User: What surface of the target does this minibinder cover?

Model: The starting design lies along a helix of an AraC family transcriptional regulator from Wenzhouxiangella sp. XN24. That helix presents a stripe of leucines bordered by charged side chains, and the binder meets it with three strands and a helix of its own. A structure prediction model supplies all the structures and binding outcomes here, so none is a measurement.

User: Here are the sequences.

Target: MAALPPAHAEETAADAELRALKQELVALNRELFLLEEELLFPASTQVAVYLSLDVGKYFALDAVELSIDDRQVAKYLYTERELDALRRGGVHRLYVGNIKSGSHELVAVLTGRGPQGREYRRATSLDFEKGLGPQQLELVLSDSEALQQPDFVVRAWE

Starting binder: GLDIRFFEQPNPDGSVSFVVIVHDDDDGDELEISFTATPSNPRLQRLGRRFLRYKRRWERIRRRRQ

In silico complex, binder last:
Amino acid sequence: MAALPPAHAEETAADAELRALKQELVALNRELFLLEEELLFPASTQVAVYLSLDVGKYFALDAVELSIDDRQVAKYLYTERELDALRRGGVHRLYVGNIKSGSHELVAVLTGRGPQGREYRRATSLDFEKGLGPQQLELVLSDSEALQQPDFVVRAWE
Amino acid sequence: GLDIRFFEQPNPDGSVSFVVIVHDDDDGDELEISFTATPSNPRLQRLGRRFLRYKRRWERIRRRRQ
């Protein structure tokens, strides 16, 4: 025979039911996200933005903020482990979404530290034309040995 | 604590717009889910029916806590 529950068991059971409901809402949100990728953001309107490091000698990346047409679409903070992966030739997919055909402006703001620990904030931008196929864009952070400072470019991925 | 709020809005074209907001002070989680279940999209319609089942479950939980 099971012992009777404590006097507060109905409150504890209701709390457990509410937490279970939260978890089911999380699962619904994941399913909605996948549906939106397949149906509301089809491949023909897709844009993806990647980040890579070519050389990291003069600039230690902390964060990236990404905007398309003055709307922030991504903000990411890097750990040292993630930076090490990027330095070994990894690529980070910062953003995948969908935009209308036509002219757009991408703006990326990178925050990091220079050789003397000085905090840097640098921006780069690209005006691009979104056609009917998927568009991949790449942010490349590199060093300039001649200038001893970081260089940011964004380009279409080929 | 955990706070959940549901909103739904039927639209003139027969679609229904849904919003649920979850605020969980214990975990620091904030979640906002919004979508419109159009009559022509059966996958969105299924999500809408699931949303309504969750809303009814939430209403029963609230009645017991009063």

Each mutant is built on the best design so far and compared with it. What does the binder mutant L31D+R43L+L44I do?

Model: Binder Leu31 touches target Val26 and Asn29. Binder Arg43 and Leu44 both rest against target Leu35, with Arg43 also forming a salt bridge to Glu38. Predicted affinity falls. The model cannot place this mutant reliably, so its contacts are unknown. Losing the bridge or putting a charge beside Val26 could each hurt.

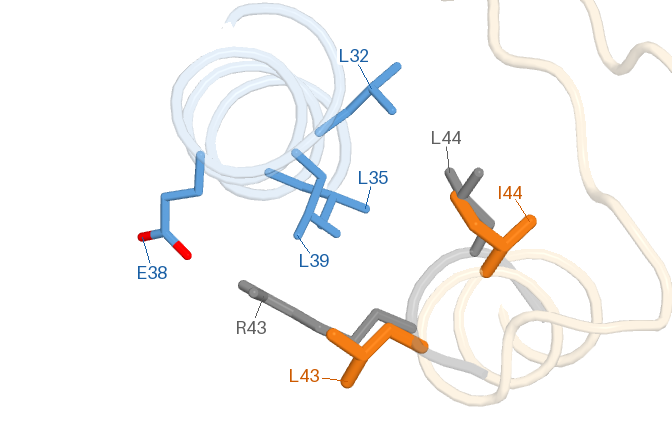
R43L+L44I overlaid on the earlier pose near target Leu35, Glu38 and Leu39, with old side chains gray, new ones orange and target residues blue. These views use one predicted model apiece and draw its polar contacts as dashes; some don't hold up in repeat predictions, and the text doesn't count them.

User: What about L2I?

Model: Binder Leu2, in the first strand, touches target Leu18, Arg19 and Lys22. Predicted affinity hardly moves, so leucine stays. Isoleucine keeps Leu18 and Arg19 but misses Lys22, and binder Ile4 loses Leu18. This edge of the interface seems to tolerate either shape.

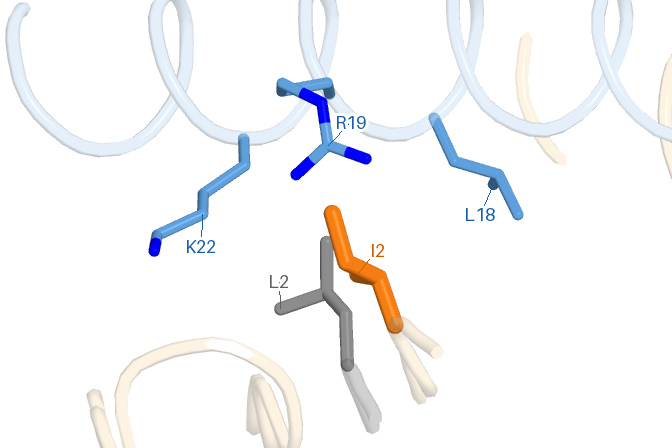
L2I beside target Leu18, Arg19 and Lys22.

User: And F6N+W58F?

Model: Binder Phe6 lies against target Leu25, and Trp58, on the binder's helix, against target Leu21. The pair makes predicted affinity fall. No dependable pose emerges. Both mutations shrink side chains facing the leucine stripe, and asparagine adds polarity, which may leave that greasy surface poorly covered.

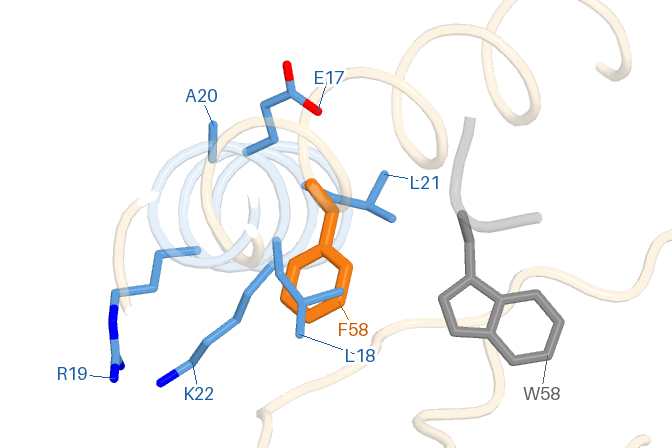
W58F overlaid on the earlier pose, near target Leu18, Leu21 and Lys22.

User: How does R5Y+E32F+Y54L fare?

Model: Binder Arg5 and Glu32 have no stable partners on the target. Binder Tyr54 touches target Leu21, Glu24, Leu25 and Leu28, hydrogen bonding to Glu24. Predicted affinity rises sharply, making this the best design so far.

The binder's sheet now engages a second target patch. Its Tyr5 leans on and hydrogen bonds to Arg81, its Phe32 meets Ala85, Leu86 and His92, and its unchanged Phe7 reaches Thr79, Arg81 and Glu82. Binder Leu54 keeps Leu21, Glu24 and Leu25. The added surface probably explains the gain, though no single mutation can be credited.

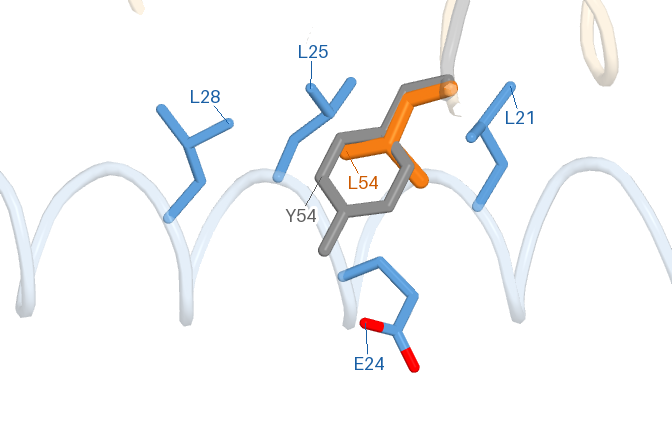
Y54L beside target Leu21, Glu24, Leu25 and Leu28, with the old binder overlaid on the new pose.

User: What happens with Q9F?

Model: Binder Gln9 now touches Tyr76 and Leu77 in a target strand and hydrogen bonds to the Leu77 backbone. With phenylalanine, predicted affinity falls. The ring cannot make that bond and finds no lasting contact. Binder Tyr5, Phe7 and Ile21 also lose contacts on the second patch, suggesting that the disturbance spreads.

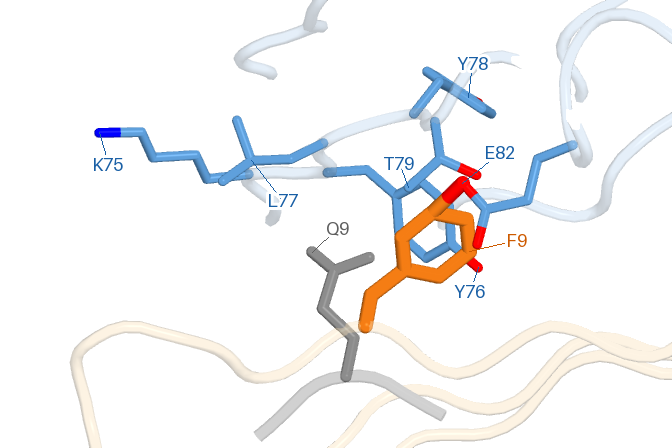
Q9F near target Tyr76, Leu77 and Thr79.

User: And S34Y+L47Y?

Model: Binder Ser34 hydrogen bonds to the backbone of target Arg93, while binder Leu47 touches target Leu28, Glu31 and Leu32. Predicted affinity falls here. Tyr47 adds target Leu35 and a hydrogen bond to Glu31, but Tyr34 has no steady partner, and binder Phe6 leaves target Leu21 and Leu25. The bulky rings may gain locally while unsettling the fit elsewhere.

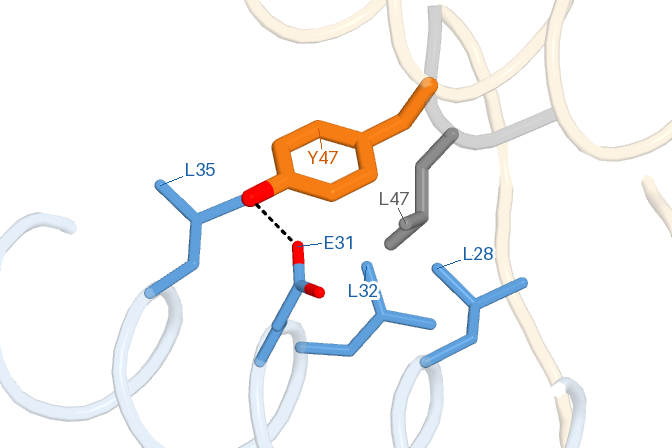
L47Y among target Leu28, Glu31, Leu32 and Leu35.

User: What does L2W+F35Y+L47I give?

Model: Binder Leu2 touches target Leu18, Arg19 and Lys22, Phe35 touches target Leu32, and Leu47 spans target Leu28, Glu31 and Leu32. The result is a fall in predicted affinity. Tyr35 keeps its partner, but Trp2 loses Arg19 and Ile47 loses Glu31. Binder Asp24 also loses its salt bridge to Arg19. Contacts gained elsewhere apparently do not compensate.

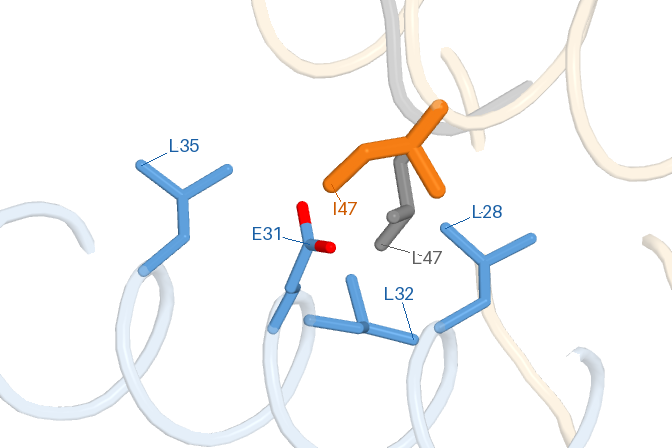
L47I beside target Leu28, Glu31 and Leu32.

User: What about F7R?

Model: Binder Phe7 rests against target Thr79, Arg81 and Glu82. Predicted affinity rises, and this becomes the best design so far. Arg7 keeps Thr79, forms a salt bridge with Glu82 and hydrogen bonds to Tyr76. Binder Asp3 gains a bridge to target Arg81, although Gln9 loses its backbone bond. This polar spot likely suits a long, positive side chain better than a hydrophobic ring.

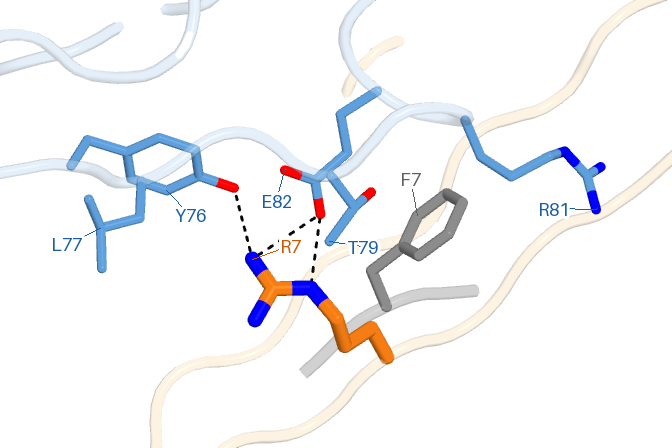
F7R among target Tyr76, Thr79, Arg81 and Glu82.

User: How about I4T+Y5I?

Model: Binder Ile4 touches target Leu21 and Leu25. Binder Tyr5 hydrogen bonds to target Thr79 and lies along Arg81 and Glu82. Predicted affinity falls steeply. Thr4 leaves the leucines and only grazes Arg81, while Ile5 retains just Arg81 and has no hydroxyl to offer Thr79. Neighbors on a strand point opposite ways, so this pair probably weakens both patches at once.

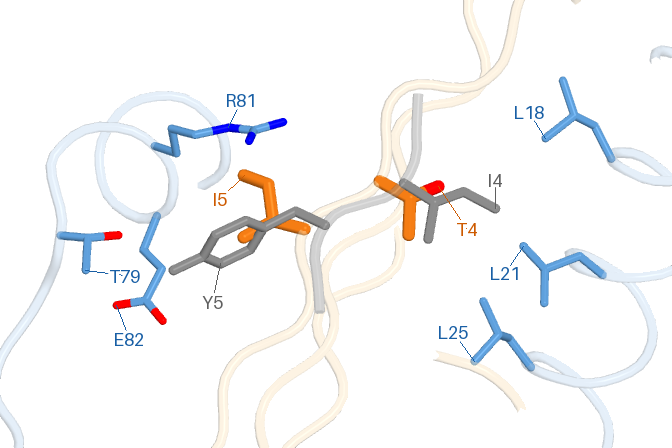
I4T+Y5I with target Leu21, Leu25, Thr79, Arg81 and Glu82.

User: And R43K?

Model: Binder Arg43 touches target Leu35 and pairs with Glu38. Predicted affinity holds about level, and arginine stays. Lysine makes the same contacts, so a long chain ending in a positive charge seems sufficient.

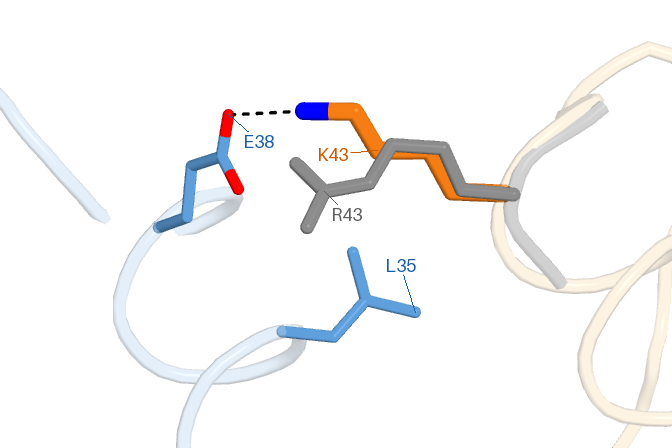
R43K beside target Leu35 and Glu38.

User: What comes of F6W+L54V?

Model: Binder Phe6 touches target Leu25, and binder Leu54 touches target Leu21, Glu24 and Leu25. Together the mutations bring a rise in predicted affinity, and both enter the best design so far. Each new side chain keeps the same partners, while binder Phe51 gains target Leu25 and Leu28 and a few contacts lapse elsewhere. A larger ring paired with a smaller aliphatic residue may fit the stripe more snugly, but their separate effects are unknown.

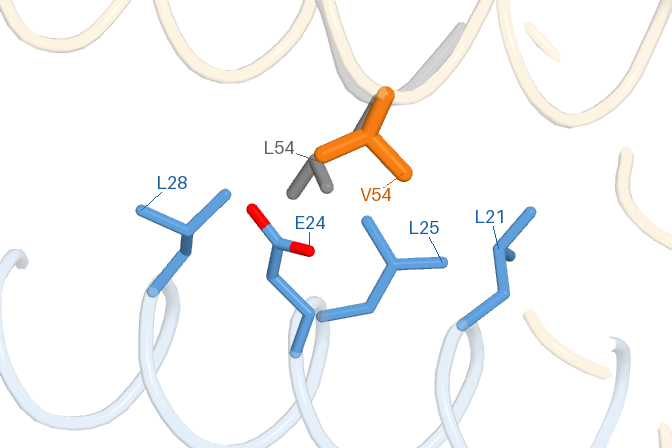
L54V facing target Leu21, Glu24 and Leu25.

User: What about R50F+I61S+R64K?

Model: All are on the binder's helix. Arg50 touches target Leu28 and bridges to Glu31, Ile61 touches target Glu17 and Leu18, and Arg64 bridges to Glu17. Predicted affinity falls a long way. Phe50 keeps only Leu28, Ser61 just brushes Leu18, and Lys64 has no stable partner. Binder Arg57 picks up Glu17, but that seems too little to replace the lost charge pairs and hydrophobic cover.

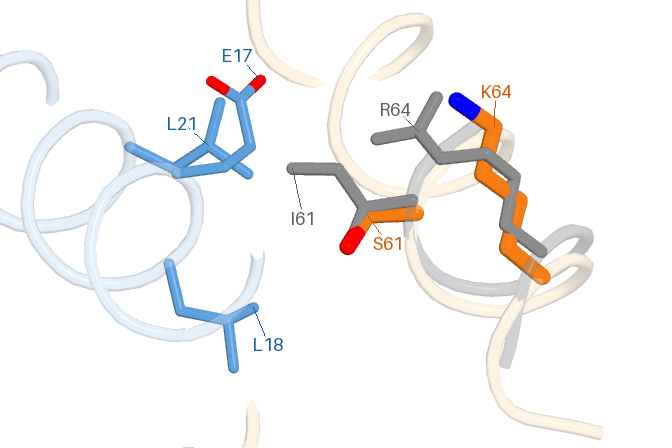
I61S+R64K near target Glu17, Leu18 and Leu21.

User: And D3N+V22I+F35M?

Model: Binder Asp3 pairs with target Arg81, Val22 touches target Lys22 and Leu25, and Phe35 touches target Leu32. There is a large fall in predicted affinity. Ile22 and Met35 keep their partners, but neutral Asn3 only skims Arg81, and binder Leu31 loses target Val26. The missing salt bridge is a plausible cause, though the contacts hardly explain so big a loss.

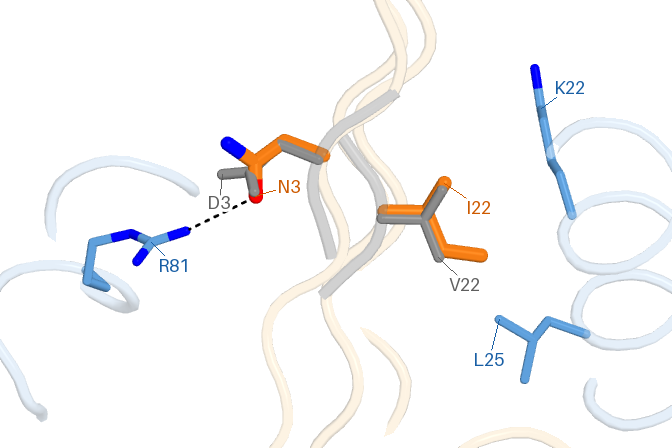
D3N+V22I with target Lys22, Leu25 and Arg81.

User: How does I4F+R7V+D24S do?

Model: Binder Ile4 touches target Leu25, Arg7 engages target Tyr76, Thr79 and Glu82, and Asp24 bridges to target Lys22. Predicted affinity falls sharply. Phe4 spreads across target Leu18, Leu21, Lys22 and Leu25, but Val7 merely touches Glu82 and Ser24 has no steady contact. The lost salt bridges may outweigh the wider hydrophobic contact.

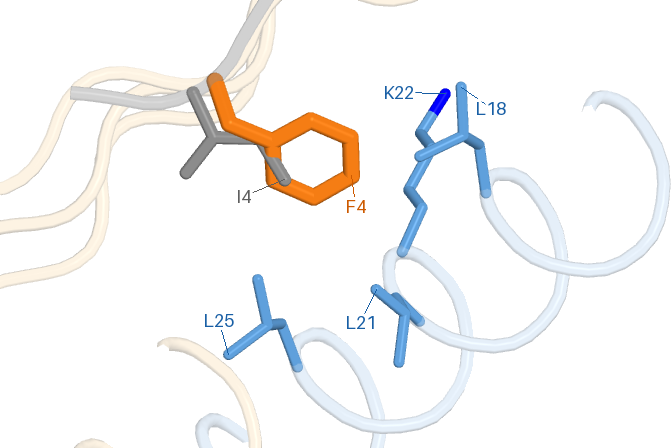
I4F among target Leu18, Leu21, Lys22 and Leu25.

User: And R7V+R57L?

Model: Binder Arg7 has those same partners, and binder Arg57 bridges to target Glu24. Again predicted affinity falls heavily. Val7 touches Glu82 without any charge pairing, and Leu57 shifts to target Leu21. In both R7V mutants, binder Tyr5 loses Glu82, while Gln9 regains its backbone bond. That pattern suggests Arg7 supports the polar network around Glu82, although valine never appears alone.

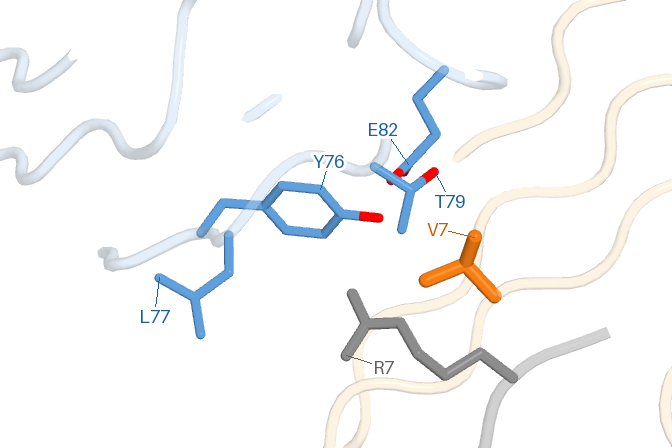
R7V near target Tyr76, Thr79 and Glu82.

User: What does Y5R+F32D do?

Model: Binder Tyr5 hydrogen bonds to target Thr79 and Glu82 and lies against Arg81. Binder Phe32 touches target Glu82, Leu86 and His92. Predicted affinity falls markedly. Neither replacement holds a contact, and the binder's Asp3 bridge and Arg7 hydrogen bond go too. These positions were also charged and unengaged at the start, which suggests that the rings together anchor the second patch.

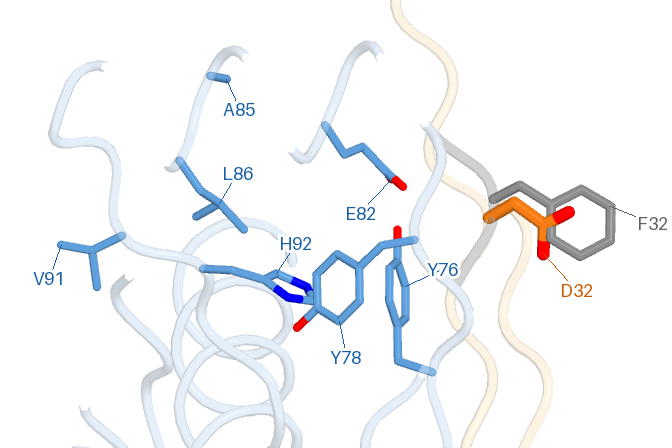
F32D near target Glu82, Ala85, Leu86 and His92.

User: What about F32W?

Model: Binder Phe32 sits against target Glu82, Leu86 and His92. With tryptophan, predicted affinity falls. The larger ring keeps those partners and adds Tyr78 and Ala85, yet binder Val19, Val22 and Leu31 lose target Glu82, Leu25 and Val26, respectively. Its bulk may wedge the sheet away from the target.

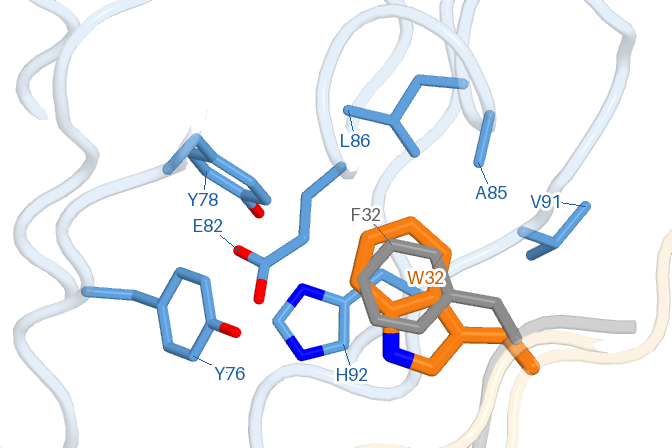
F32W among target Tyr78, Glu82, Ala85, Leu86 and His92.

User: Which design comes out best overall?

Model: The one carrying R5Y+F6W+F7R+E32F+Y54V. Its predicted affinity is far above that of the start, and its interface is modelled with confidence.

Final binder: GLDIYWREQPNPDGSVSFVVIVHDDDDGDELFISFTATPSNPRLQRLGRRFLRVKRRWERIRRRRQ

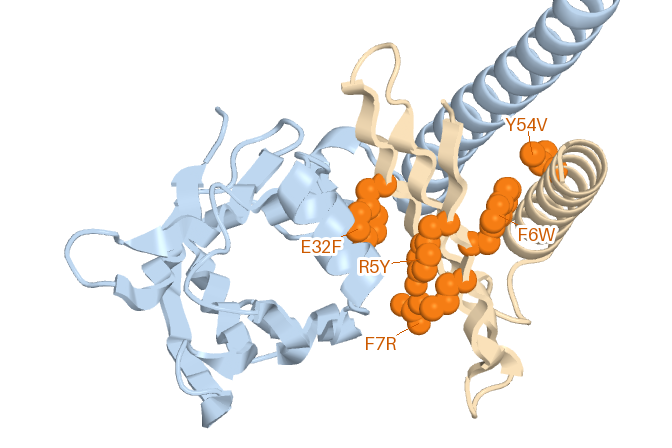
The final complex, with the target pale blue, the binder pale orange and side chains that differ from the start as orange spheres.

User: So what does this target want from a binder?

Model: The predictions favor covering two patches. Along the target's leucine stripe, they favor hydrophobic binder residues: Ile4, Trp6, Val22, Phe51 and Val54 around Leu25, Leu47 and Phe35 at Leu32, and Trp58 and Ile61 at Leu18. Complementary charges line the edges, with binder Asp24 facing target Lys22, and binder positions 43, 50, 57 and 64 offering positive groups to target Glu38, Glu31, Glu24 and Glu17. Lysine serves as well as arginine at 43.

On the second patch, they favor binder Tyr5 and Arg7 around target Thr79 and Glu82, Asp3 opposite target Arg81, and Phe32 against target Leu86 and His92.

They disfavor removing salt bridges, putting small polar residues on the stripe, and placing charges at 5 and 32 together, though that evidence comes from combined mutations. Single mutations argue against phenylalanine at 9 and tryptophan at 32, where touching more of the target still lowers predicted affinity.